# Fitting a helical minibinder to a CAP domain

The surface covered by this binder combined two loops, some neighbouring strands and the start of a helix, offering aromatic rings alongside exposed backbone. It belonged to a CAP domain-containing protein from Rhodobacterales.

Target sequence: MKIRITAIVATLSLALSACNPSVSNTTGSSETQRLSLGQSVDIAAVGARISALRAGQGLVRPLGHSAALQAAAQAHADDMARTGEFSHRGTNGSTVSSRLRSAGYNACFNAENIAYGQTRIAQVFQDWMSSPGHRRSILAAEATQFGFARNGTYSVLLLGRSC

Starting binder, 82 residues: MSRRRRRIRRLVRQFRAGQIDADTLGRRLHRENRKARYLPPRIEELEIRLINAAFDFAATPDPLSREIYRRIERLMDELLAQ

Predicted structure:
Amino acid sequence: MKIRITAIVATLSLALSACNPSVSNTTGSSETQRLSLGQSVDIAAVGARISALRAGQGLVRPLGHSAALQAAAQAHADDMARTGEFSHRGTNGSTVSSRLRSAGYNACFNAENIAYGQTRIAQVFQDWMSSPGHRRSILAAEATQFGFARNGTYSVLLLGRSC
Amino acid sequence: MSRRRRRIRRLVRQFRAGQIDADTLGRRLHRENRKARYLPPRIEELEIRLINAAFDFAATPDPLSREIYRRIERLMDELLAQ
Repeated sequence: MKIRITAIVATLSLALSACNPSVSNTTGSSETQRLSLGQSVDIAAVGARISALRAGQGLVRPLGHSAALQAAAQAHADDMARTGEFSHRGTNGSTVSSRLRSAGYNACFNAENIAYGQTRIAQVFQDWMSSPGHRRSILAAEATQFGFARNGTYSVLLLGRSC
Repeated sequence: MSRRRRRIRRLVRQFRAGQIDADTLGRRLHRENRKARYLPPRIEELEIRLINAAFDFAATPDPLSREIYRRIERLMDELLAQ
């Protein structure tokens, strides 16, 4: 039994201490967008679910939704759906940290959960809470904000704290 | 049994024999699942759960990975029983 696998773990990073404004990454050519917060996803319901899971462990402050985290999560979900590559590393070589920087999020804390194949968002969260590493990301006391996106059956959750 | 079913069983055997690691199992199962035009719902569910568990195991350091490994074993047993 291989217990000692070199693992791709959600990277916890301290960003450099630059403060930056929140920046939305918009791509609509004829509509300078008001962005929908996740296409078919009810972000308020996701935020409420995360808050309830965290409150059950004594983390009573709800996470705020971040447009920058949302944009980064959507970009990665879109990359995975387009390419069929299921990985924390984007097919252009991007990492969680570089995607956050591209979205204008100066992270003092970040974590990323990804999932494939579930047809219900509730099932995605149930599976993540049954997974020690994914559960640790959702329950990170350092986090103050989130973004959540899907494309097809690929799901991406970003948790962060802006510097 | 189908050629696809034989490929899935081979991947499971290779993993159990230590010939491939969990990351490789997850990636190859994901490719097979993504390519399938139709799967019986129970087989589809088991494959999806196994893919995510294999990825989770590959990403989780010891000793926390032990619970995930037990889940992988159960999922493989259930999948092979289909």

All structures and binding outcomes here were computed, with no experimental measurement behind them. Each mutant was built from the incumbent, the best design up to that point, and compared with it.

## Helices 3 and 4 against the target

The first mutant combined I to L at position 51 with N to E at position 52. Predicted binding was far weaker. In helix 3, binder I51 had rested against target F86 and Y116, while N52 hydrogen-bonded to the Y116 backbone. The mutant could not be docked reliably, leaving the cause unclear.

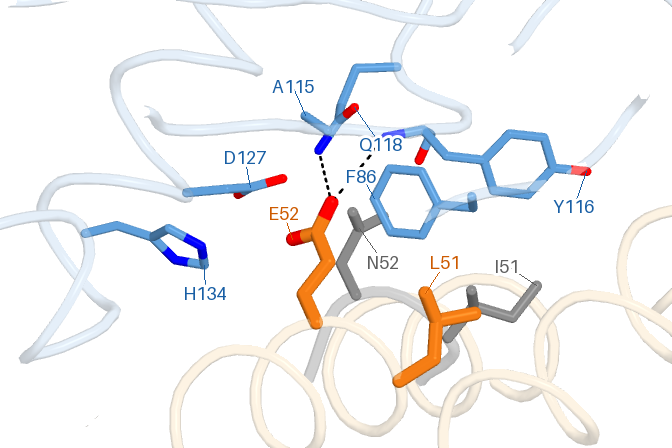
Binder I to L at position 51 and N to E at position 52 near target F86 and Y116, with old side chains gray, new ones orange and target residues blue. These views use one predicted model apiece and draw its polar contacts as dashes; the text goes by what most predictions agree on, which may be fewer bonds.

With I to V at position 8 and R to Q at position 71, predicted affinity rose, and both were kept. Position 8, in helix 1, made no lasting contact either way. In helix 4, Q71 retained arginine's hydrogen bond to the target S130 backbone and added packing against P132. The binder also shifted, so the credit was hard to assign.

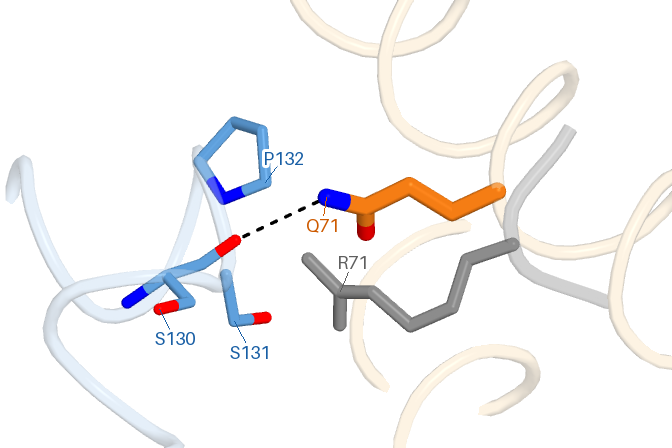
R to Q at position 71, beside target S130, S131 and P132.

F to Y at position 55, paired with Q to S at position 71, ranked lower. Tyrosine still met target F86, but the short serine lost glutamine's contacts. The pose moved, and binder D56 lost its hydrogen bonds to the backbone of target G133 and H134, a plausible cost.

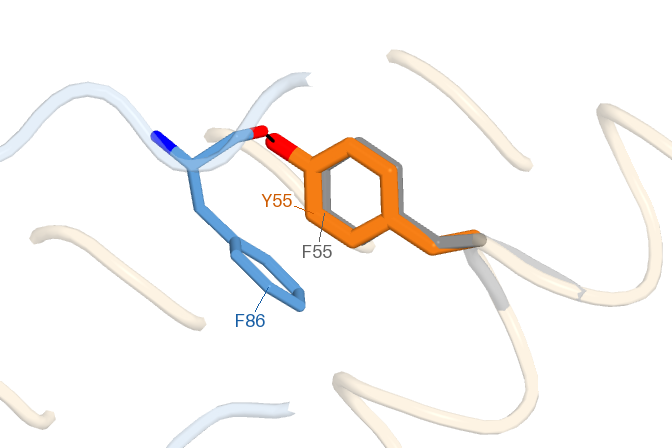
F to Y at position 55 near target F86, with the old binder overlaid on the new pose.

The modelled interaction got stronger with F to M at position 55 and S to D at position 65, making this the incumbent. Where phenylalanine had touched only target F86, flexible methionine also reached S87 and I114. The previously unengaged loop position 65 formed a salt bridge with target R136, and binder D23 gained a hydrogen bond to target S87. Either substitution could have helped.

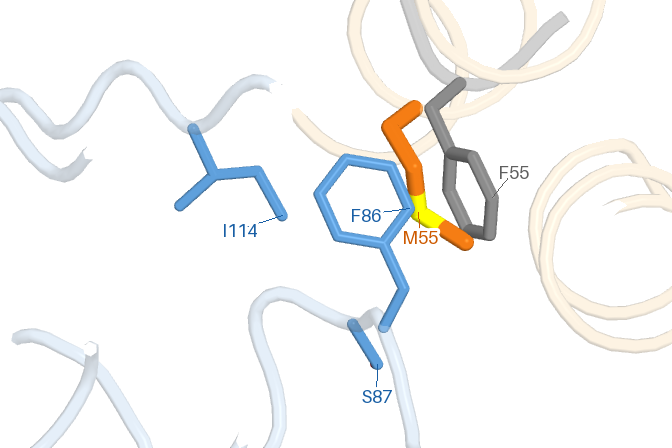
F to M at position 55, among target F86, S87 and I114.

F to L at position 57 and A to G at position 59 were together predicted to bind better, and both carried forward. Position 57 stayed clear of the target. Glycine gave up most of alanine's contact with target H88, but the binder's M55 backbone now hydrogen-bonded to that histidine. Removing a methyl group may have allowed a closer approach.

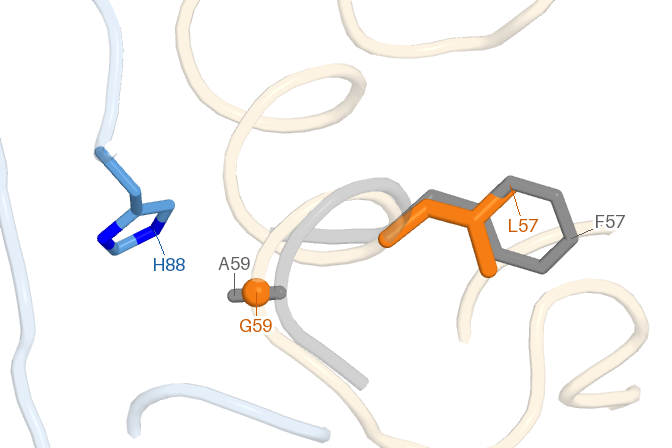
F to L at position 57 and A to G at position 59, shown with target H88.

Predicted affinity fell sharply with N to T at position 52 and D to E at position 65. Threonine lost the bond to the target Y116 backbone and only grazed Q118, S131 and H134. Glutamate kept aspartate's charge but lost the bridge to target R136, suggesting that side-chain length mattered there.

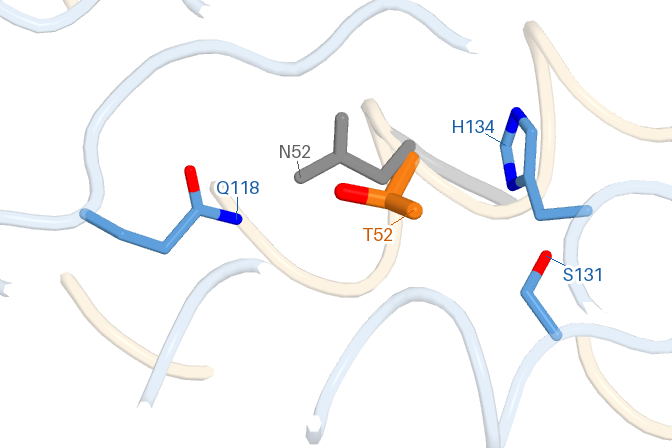
N to T at position 52 near target Q118, S131 and H134, with the old binder overlaid on the new pose.

## Around the target's F86 loop

R to E at position 31 and N to Y at position 33, both in helix 2, left predicted binding essentially unchanged, so the incumbent stayed. A salt bridge to target E85 became a pairing of like charges, and Y33 packed against target Y116 without asparagine's hydrogen bond. Both bonds appeared dispensable, though a new one from binder H30 to the target G84 backbone may have compensated.

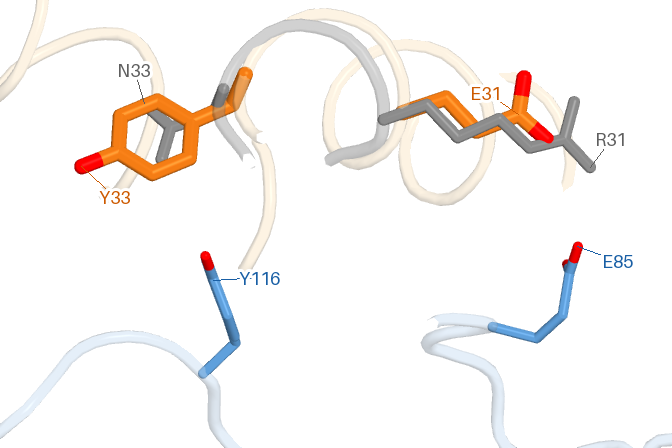
R to E at position 31 and N to Y at position 33, with target E85 and Y116.

A mutant carrying D to P at position 56 and Q to R at position 71 ranked far lower. Aspartate had hydrogen-bonded to target S131 and the backbone of G133 and H134. Proline, which tends to disrupt helices, replaced these with a backbone bond to target H88, while R71 only brushed target S130. Losing the aspartate network was probably costly.

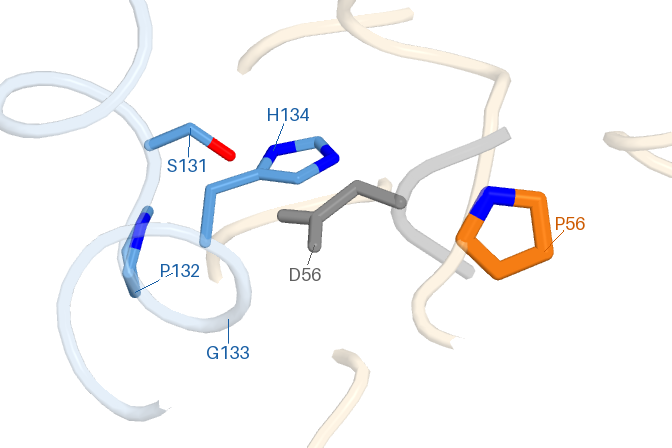
D to P at position 56, beside target S131, P132, G133 and H134.

I to V at position 51 with M to Q at position 55 ranked about level and was not retained. The smaller valine held target F86 but lost Y116. Glutamine stopped touching target S87, kept F86, I114 and the backbone bond to H88, and added a hydrogen bond to the F86 backbone. Position 55 apparently accepted a flexible polar chain too.

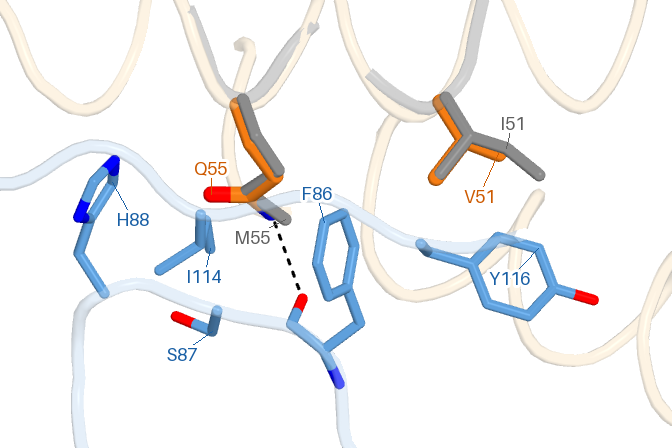
I to V at position 51 and M to Q at position 55, with target F86, H88, I114 and Y116.

Predicted affinity also held steady after R to Y at position 34 and Q to A at position 71, and the incumbent remained. Tyrosine traded helix 2 packing on target G84 for glancing contact with Y116 and Y154. Alanine lost the bond to target S130, which therefore seemed optional.

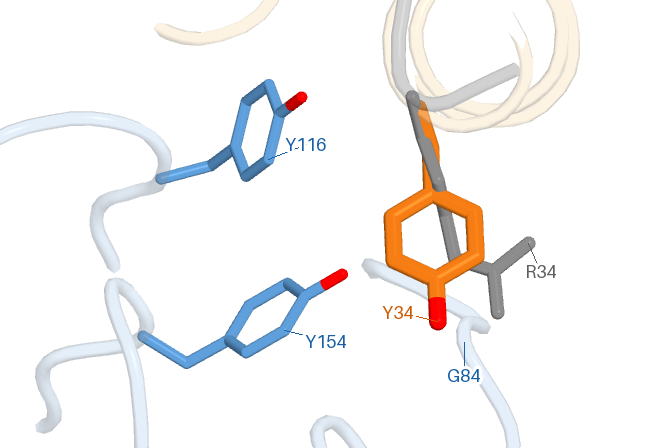
R to Y at position 34, near target G84, Y116 and Y154.

## The target's P132 helix

R to L at position 31 plus E to S at position 67 made no clear difference to predicted binding and was set aside. The bridge to target E85 again disappeared without evident cost. In helix 4, serine kept glutamate's packing on target P132 and replaced its salt bridge to R136 with a hydrogen bond, perhaps an adequate substitute.

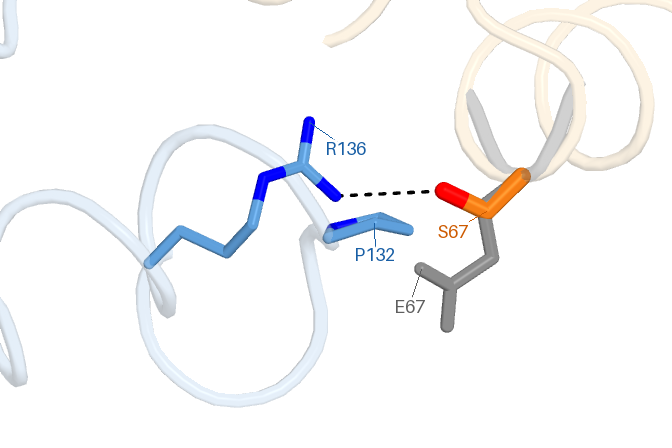
E to S at position 67, beside target P132 and R136.

D to T at position 56 with Q to H at position 71 was predicted to bind much worse. Threonine still touched target G133 and hydrogen-bonded to H134, but lacked aspartate's bonds to S131 and the backbone. Histidine exchanged the bond to target S130 for packing on P132. Since alanine had been tolerated at 71, position 56 was the likelier cause.

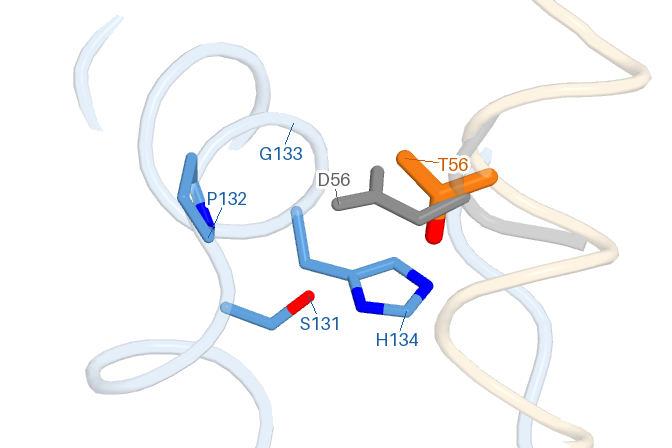
D to T at position 56, with target S131, G133 and H134.

The modelled interaction got far weaker with R to S at position 49 and D to V at position 56. Position 49, in helix 3, had no persistent target contact before or after. Valine packed on target G133 and H134, but its side chain could not hydrogen-bond. A carboxylate probably suited this site because backbone NH groups lie exposed at the start of a helix.

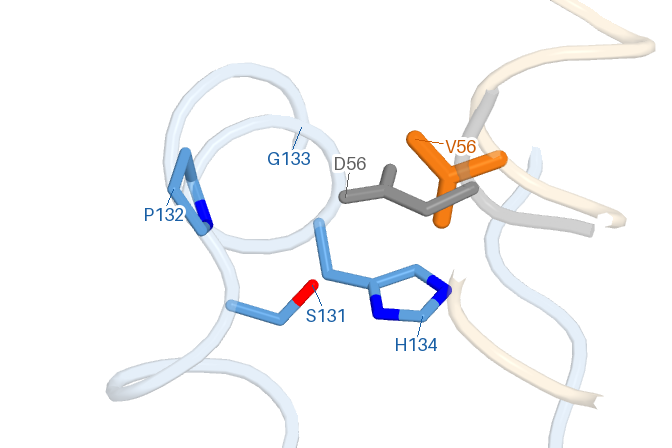
D to V at position 56, with target S131, G133 and H134.

R to L at position 49 and E to M at position 67 ranked much lower. R49 had lacked a stable contact, whereas E67 had engaged target P132 and R136. Methionine could offer that arginine no charge, but with no dependable pose, contacts could not explain the result.

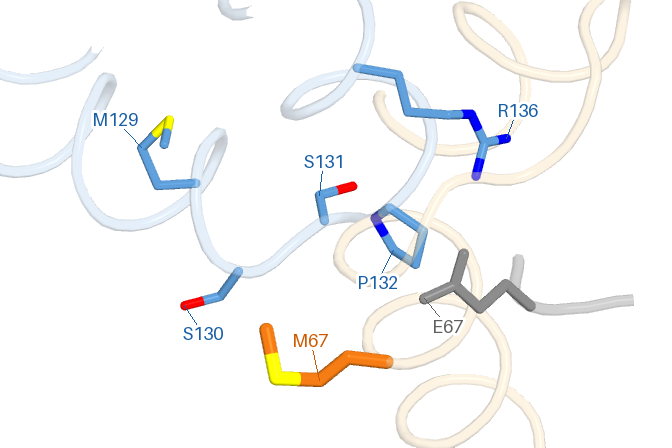
E to M at position 67 near target P132 and R136, with the mutant overlaid on the earlier pose.

## Around the target's Y116

Predicted binding was much weaker for H to R at position 30 with N to D at position 52. In helix 2, arginine preserved histidine's contacts with target F86, Y116 and Y154 but lost G84 and E85. Aspartate lost the Y116 backbone bond, possibly because it lacked asparagine's hydrogen-bond donor.

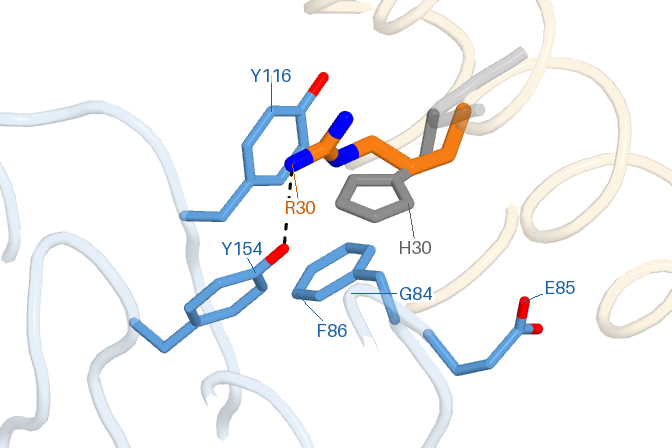
H to R at position 30, among target G84, E85, F86, Y116 and Y154.

With N to F at position 52 and D to E at position 65, predicted affinity fell. The ring packed against target A115, D127, W128, S131 and H134 but gave up the Y116 backbone bond, and E65 again missed target R136. The drop was smaller than with threonine in the same pairing, so packing may have partly compensated.

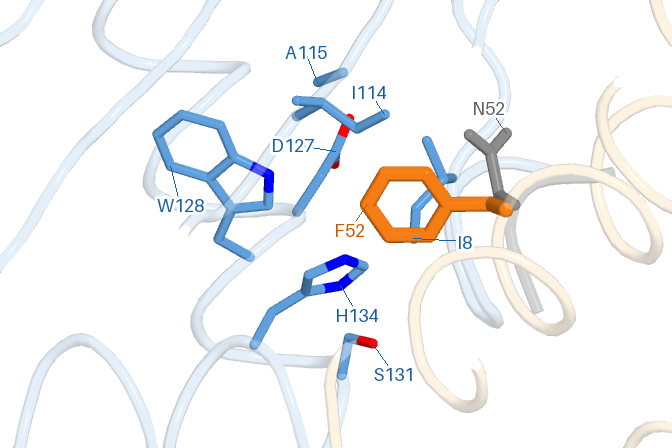
N to F at position 52 near target A115, D127, W128, S131 and H134, with the old binder overlaid on the new pose.

## What this surface wanted

The best design carried V8, M55, L57, G59, D65 and Q71, and was predicted to bind far better than the start.

Its sequence: MSRRRRRVRRLVRQFRAGQIDADTLGRRLHRENRKARYLPPRIEELEIRLINAAMDLAGTPDPLDREIYRQIERLMDELLAQ

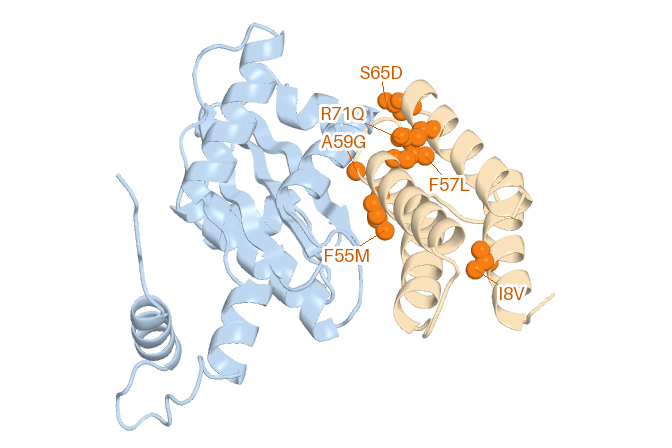
The final complex, with the target pale blue, the binder pale orange and side chains that differ from the start as orange spheres.

Because substitutions came in pairs, individual preferences remained inferences. The predictions favored binder N52 for the target's Y116 backbone and D56 for its S131, G133 and H134. Around target F86, they favored H30, an aliphatic residue at 51 and a flexible M or Q at 55, with glycine at 59 near H88. Target R136 was best served by D65 and a polar partner at 67.

Binder positions 31, 33 and 34 tolerated change, and 71 accepted alanine. The predictions argued against replacing N52 or D56, lengthening D65 and, less certainly, altering H30 or R49 or making position 67 hydrophobic.